# Minibinder mutations against a GerMN domain-containing protein

The target is a GerMN domain-containing protein from Intrasporangiaceae.

Target sequence: MQAYLLRGDRLVRVEREVPEGSGIGPPLAALSLPLSREEVAQGLRTALPTPTDSAPLTGRLTATGVAEVDVPPGFDRLSLREQEAALAQLVFTLTADTVATAVQVVRDGRTLPMPDDTGQLLSRPLERTDFTTFAPAS

Starting minibinder: NNGKAKIILKRAPNKVVWNIQLPSEAMASRVYEELKVVARQEVKKAGLKGVKVKVIQLQEGDIPWVALALIPEEPLPEAFIKKMEEAVKRVAQ

Backbone model:
Amino acid sequence: MQAYLLRGDRLVRVEREVPEGSGIGPPLAALSLPLSREEVAQGLRTALPTPTDSAPLTGRLTATGVAEVDVPPGFDRLSLREQEAALAQLVFTLTADTVATAVQVVRDGRTLPMPDDTGQLLSRPLERTDFTTFAPAS
Amino acid sequence: NNGKAKIILKRAPNKVVWNIQLPSEAMASRVYEELKVVARQEVKKAGLKGVKVKVIQLQEGDIPWVALALIPEEPLPEAFIKKMEEAVKRVAQ
């Protein structure tokens, strides 16, 4: 399963082994895994919570191709830039190997406005183009 | 819906997706099974390499849907996207 980690403020695609599943379960599980020794040695990091101290990431795929993700644990305590990095990881990972084209963050079933890579709050689902400054170099 | 399929084309930097709203679960199951075959045949016939084909069946409330995603390594030609859309329309009838 493809997941996006960070090197500094750039997304880096990695391959992770996760249990099979439906919808967005597998990519959420891939993002929830701790960094491997090799990933740490490569200078990779995550702005998303790790599983040792936090509940796993949860969400569902809607019929209209939006990945609805429950607000990550501790997200509100992140700086604005780290919130943007965490959202970039979610958007790129959940739209990589799925039918999803966008991500909507929710809390208690209600949509939350979220910052793009310039800090502007968006009330629509987030897309890869909203995080272009984080996109992998190519 | 009005008893006909509603097809929504979405374009993203890394994929092209058709979201197909259908009037019944039976029709959605048929479209799901047919698109799994037809979409892969169209990709092969066009000689396109490195194109992942994802087809899923979804439910939103009482409304059944099918989604087809094409995930290429290189941007898909516009002529091919139009050809695939015609195939989606035929299957969804």

All structures and binding effects described here are computed, and none has been measured.

1. Lys15Arg + Ala67Met is expected to reduce affinity sharply. In the starting binder, Lys15 on strand 2 hydrogen bonds to the target backbone at Thr95, Thr98 and Ala100, while Ala67 on strand 4 rests against target Val99. The variant has no reliable bound model. Arginine may fit the lysine site badly, or methionine may crowd Val99, but the effects cannot be separated. The starting design remains the incumbent.

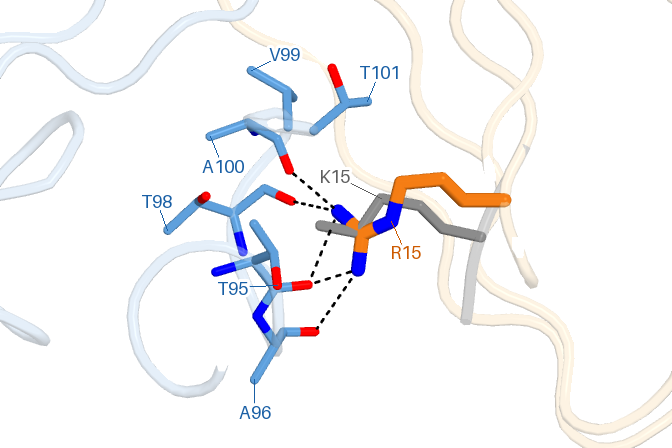
Lys15Arg near target Thr95, Thr98, Ala100 and Thr101, with the old side chain gray, the new one orange and target residues blue. Each close-up shows one of several predicted models, with close polar atoms joined by dashes; the description keeps to bonds found in a majority of the models.

2. With Glu60Asp, computed binding goes up. This strand 3 residue keeps its salt bridge to target Arg60 and its backbone hydrogen bond and packing at target Ala63, and now also lies against target Thr62. Binder Gln21 gains a hydrogen bond to the Ala63 backbone, though binder Lys10 loses one to target Thr64. The shorter acid probably lets the binder sit more snugly here. This variant becomes the incumbent.

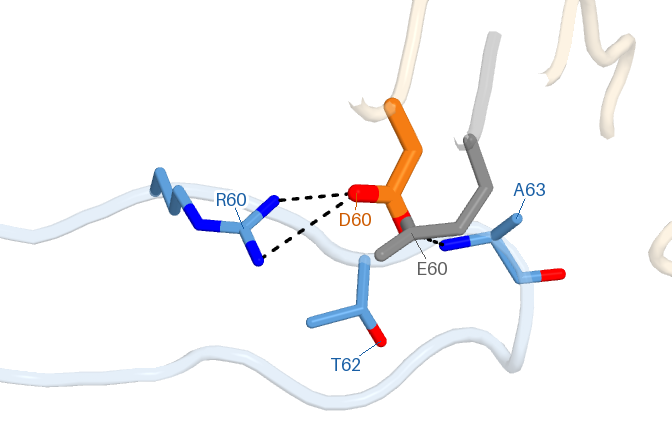
Glu60Asp with target Arg60, Thr62 and Ala63.

3. Leu58Tyr is a much poorer predicted binder. On strand 3, leucine contacts target Leu61, whereas tyrosine lies against target Ala63 and hydrogen bonds to its backbone. Meanwhile binder Gln21 loses its own bond to Ala63, and binder Lys10 and Asn19 lose packing. The large ring may disturb more than its new bond repays, and the incumbent stands.

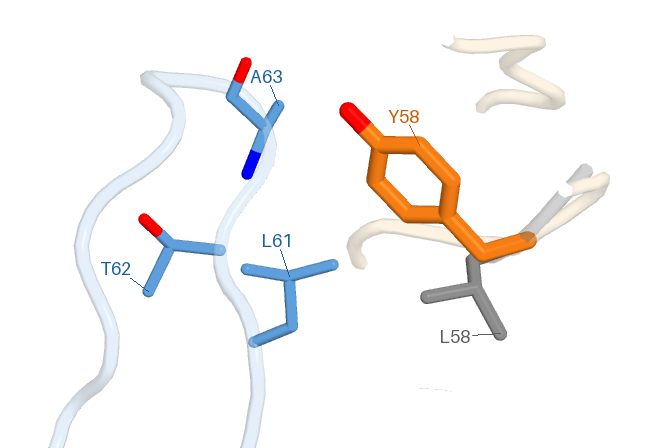
Leu58Tyr beside target Leu61, Thr62 and Ala63.

4. Asp60Glu + Trp65Asn ranks worse than the incumbent. Glutamate keeps only packing on target Ala63, with no salt bridge to target Arg60. On binder strand 4, Trp65 covers target Leu61, Thr62 and Ala63, but asparagine reaches only Ala63. Undoing the earlier gain and removing a broad aromatic surface could both contribute, so the pair is dropped.

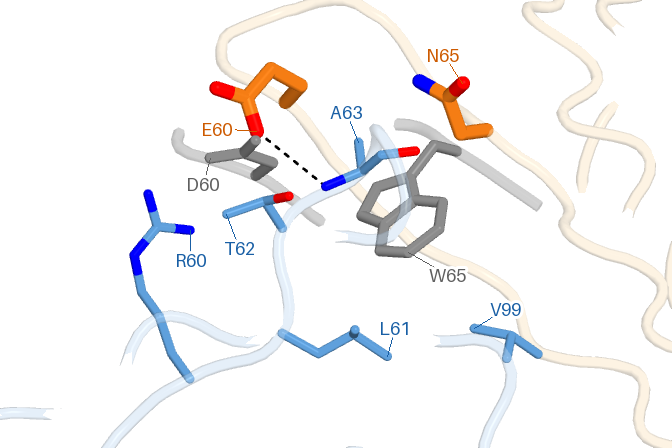
Asp60Glu + Trp65Asn with target Arg60, Leu61, Thr62, Ala63 and Val99.

5. Computed binding drops steeply for Ala12Tyr + Asn19Asp. In the incumbent, Ala12 on strand 1 touches target Thr101 and Asn19 on strand 2 touches target Thr64. No trustworthy complex emerges for the variant. Tyrosine may be too bulky, or aspartate may put a charge where it is hard to solvate. Neither is kept.

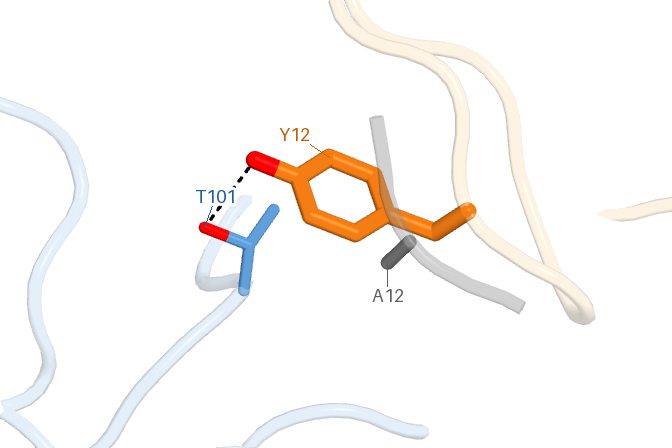
Ala12Tyr next to target Thr101.

6. Leu58Glu leaves predicted affinity about the same. The contact with target Leu61 goes, and glutamate only grazes target Ser22 and Gly23. Binder Gln21 loses its hydrogen bond, but binder Lys10 and Asn19 gain bonds to the target backbone at Thr64 and Ala63, respectively, perhaps compensating. Leucine therefore seems dispensable, even though tyrosine is poorly tolerated. The incumbent is unchanged.

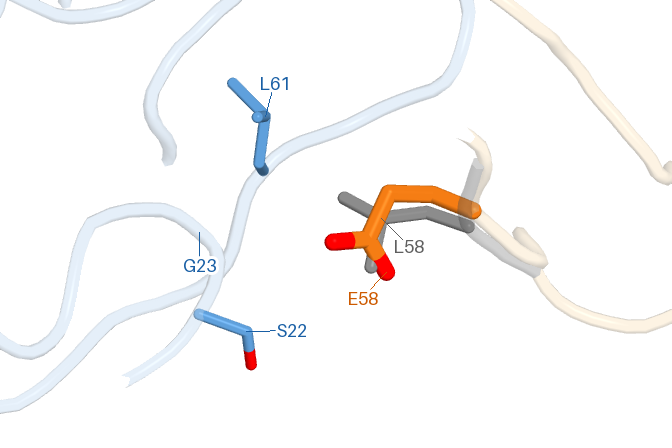
Leu58Glu with target Ser22, Gly23 and Leu61.

7. Gln21Phe is expected to be a far weaker binder. From strand 2, glutamine both touches target Ala63 and hydrogen bonds to its backbone. Phenylalanine keeps the touch but has no polar group to make the bond. Binder Val17, Asn19 and Lys54 also lose contacts, suggesting that the ring unsettles the wider interface. Gln21 stays.

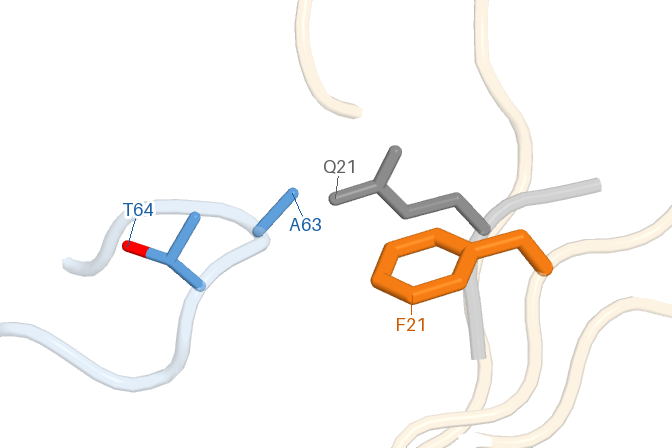
Gln21Phe alongside target Ala63 and Thr64.

8. Ile56Leu + Trp65Asn ranks far below the incumbent. At binder position 56, on strand 3, leucine meets target Val99 just as isoleucine does. Asn65, however, gives up tryptophan's coverage of target Leu61 and Thr62 and hardly reaches Ala63, and binder Gln21 comes away from Ala63 too. Both variants containing Trp65Asn fare poorly, which points toward the tryptophan, although neither isolates it. The pair is discarded.

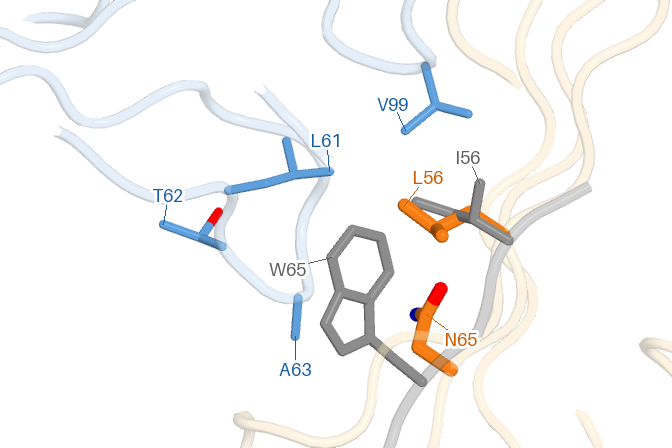
Ile56Leu + Trp65Asn with target Leu61, Thr62, Ala63 and Val99.

9. Gln21Ile + Ile63Phe is expected to reduce affinity greatly. Isoleucine at 21 loses glutamine's hydrogen bond and packing at target Ala63. Binder Ile63, on strand 4, only brushes that alanine, and phenylalanine makes no consistent target contact. Losing the glutamine amide is a plausible cause, but the ring may share the blame. The incumbent holds.

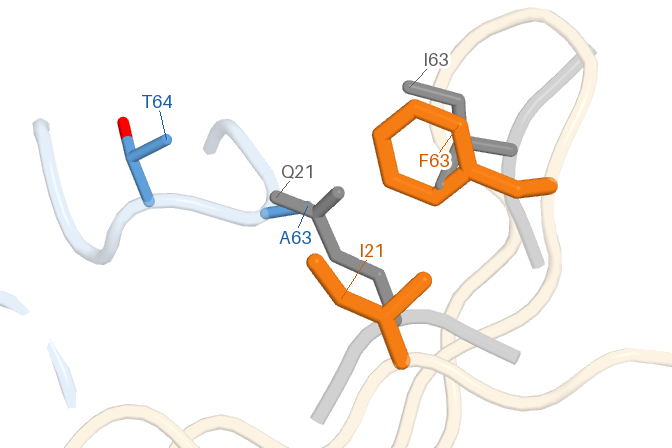
Gln21Ile + Ile63Phe near target Ala63 and Thr64.

10. For Asp60His + Ile71Leu, computed binding goes down a long way. Histidine still touches target Ala63 but loses the hydrogen bond there, the Thr62 contact and the salt bridge to target Arg60. On binder strand 4, Leu71 lies against target Asp97 as isoleucine does. The missing negative charge is the likelier explanation, though it is not tested alone. Neither mutation is carried forward.

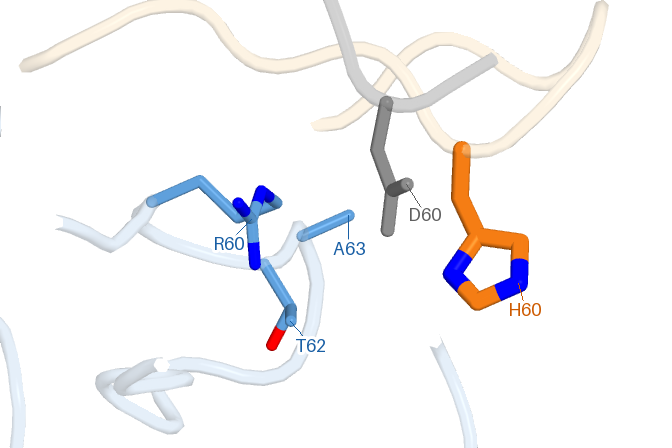
Asp60His with target Arg60, Thr62 and Ala63.

11. Asn14Ile + Val17Ile makes a much poorer predicted binder. Asn14, in a binder loop, hydrogen bonds to the backbone of target Thr95 and lies against target Arg128, while Val17 on strand 2 contacts target Val99 and Thr101. The variant cannot be placed on the target with confidence. Isoleucine cannot replace the asparagine's side-chain hydrogen bonding, and extra bulk at 17 might also hurt. The incumbent stays.

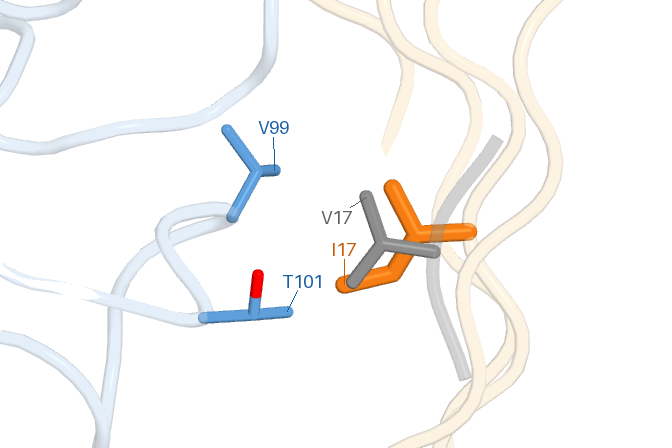
Val17Ile beside target Val99 and Thr101.

12. Ile56Val + Ile71Phe is expected to enhance affinity. Val56 keeps the contact with target Val99 using a smaller side chain. Phe71 only skims target Ala96, Asp97 and Thr98, where isoleucine sits against Asp97. Binder Asn19 gains a hydrogen bond to the backbone of target Thr64, but binder Lys52 loses its salt bridge to Asp97 and Val17 loses touch with Val99. These contacts do not clearly explain the gain, and neither mutation can be credited alone. Both pass into the new incumbent.

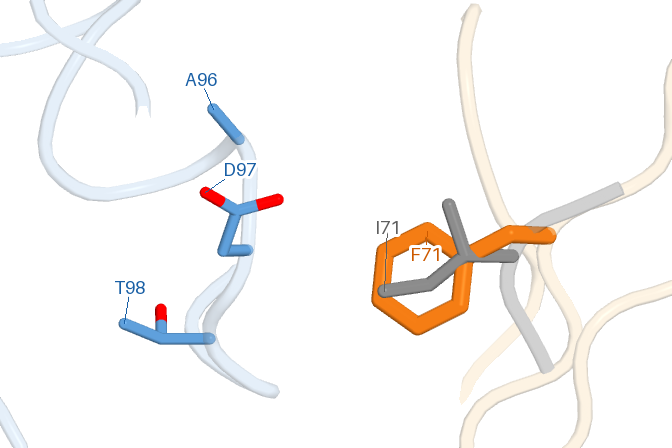
Ile71Phe with target Ala96, Asp97 and Thr98.

13. Val17His + Ile63Leu ranks much worse. In the incumbent, Val17 rests on target Thr101 and binder Ile63 is at the fringe of the interface, by target Ala63. The variant yields no dependable bound structure. As in variant 11, a larger residue at 17 may not fit, but again a second mutation clouds the cause. The pair is set aside.

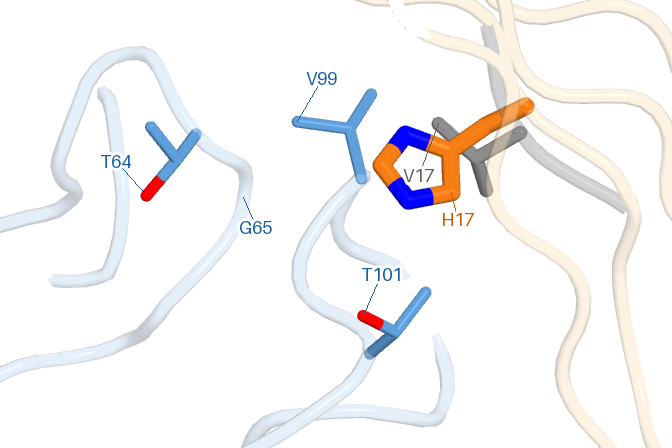
Val17His among target Thr64, Gly65, Val99 and Thr101.

14. Predicted binding is essentially unchanged by Lys10Arg. On strand 1, arginine keeps lysine's contact with target Thr101 and adds a hydrogen bond to the backbone of target Thr64. Binder Asn19 loses its bond to that same residue, so the result may be an even trade. The incumbent keeps Lys10.

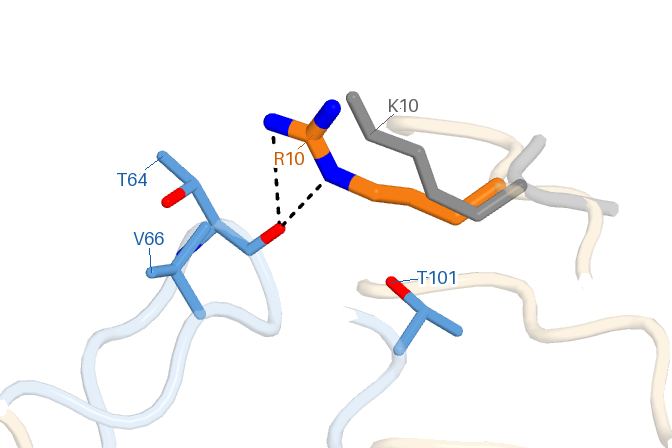
Lys10Arg with target Thr64, Val66 and Thr101.

15. Gln21Arg is expected to be a considerably weaker binder. Arginine can donate hydrogen bonds, yet it holds no lasting contact with the target, so glutamine's bond and packing at target Ala63 vanish. Binder Asn19 also loses its bond to target Thr64, and the return of the salt bridge from binder Lys52 to target Asp97 does not rescue the variant. With the phenylalanine and isoleucine results, this suggests that glutamine's size and neutral amide both matter. Gln21 is retained.

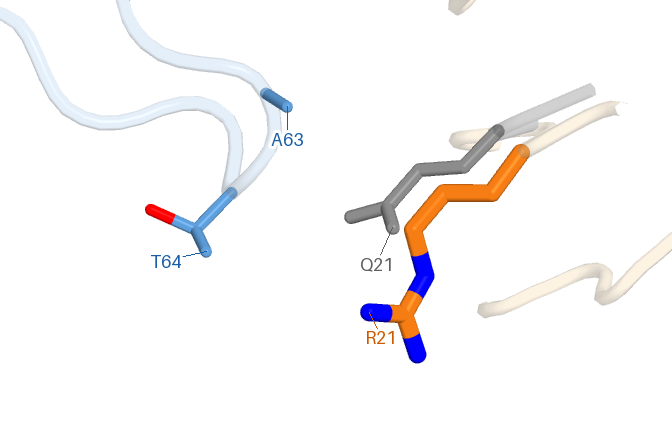
Gln21Arg near target Ala63 and Thr64.

16. Lys15Tyr sends computed binding far down. The incumbent's lysine hydrogen bonds to the target backbone at Thr95, Thr98 and Ala100 and leans on Thr101, while the variant has no credible bound model. A compact ammonium group on a flexible chain can serve several carbonyl oxygens at once, which a rigid phenol probably cannot. This single mutation shows the importance of the position that variant 1 could only suggest, and Lys15 stays.

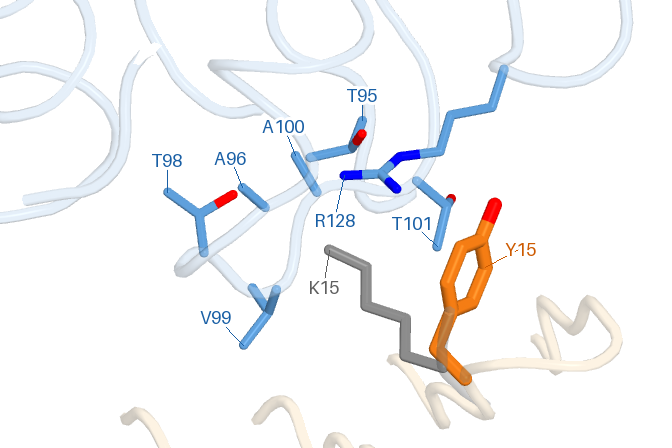
Lys15Tyr laid onto the incumbent's pose, with target Thr95, Ala96, Thr98, Val99, Ala100, Thr101 and Arg128.

The best design overall is variant 12, which carries Ile56Val + Glu60Asp + Ile71Phe. It ranks far better than the start, and its interface is predicted with confidence.

Final sequence: NNGKAKIILKRAPNKVVWNIQLPSEAMASRVYEELKVVARQEVKKAGLKGVKVKVVQLQDGDIPWVALALFPEEPLPEAFIKKMEEAVKRVAQ

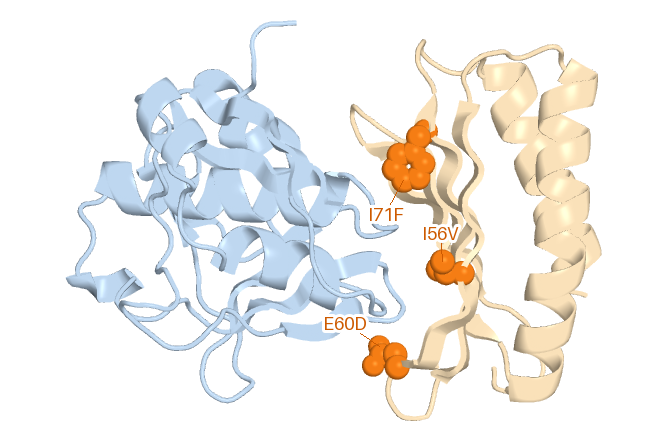
The final complex, with the target pale blue, the binder pale orange and side chains that differ from the start as orange spheres.

The predictions favor a binder that hydrogen bonds to the target's backbone in two regions. For the helix end and loop spanning target Thr95 to Thr101, they favor lysine at binder position 15, supported by Asn14 and by Lys54, which bonds to the Asp97 backbone. Modest nonpolar side chains, namely binder Val56, Ala67 and Ala69, cover target Val99, and binder Val17 meets Thr101. Phe71 is favored only as tested, together with Val56.

For target Arg60 to Thr64, the predictions favor a short acid at binder position 60 to pair with the arginine, and glutamine at 21 to bond to the Ala63 backbone. Binder Asn19 bonds to the Thr64 backbone, and Trp65 spreads across Leu61 to Ala63, though the evidence for both comes from paired mutations.

There is some freedom at binder position 10 (lysine or arginine) and 58 (leucine or glutamate). The predictions argue against tyrosine at 15 or 58 and against phenylalanine or arginine at 21. Less certainly, they disfavor losing the acid at 60, shrinking 65, and enlarging 12, 17 or 67.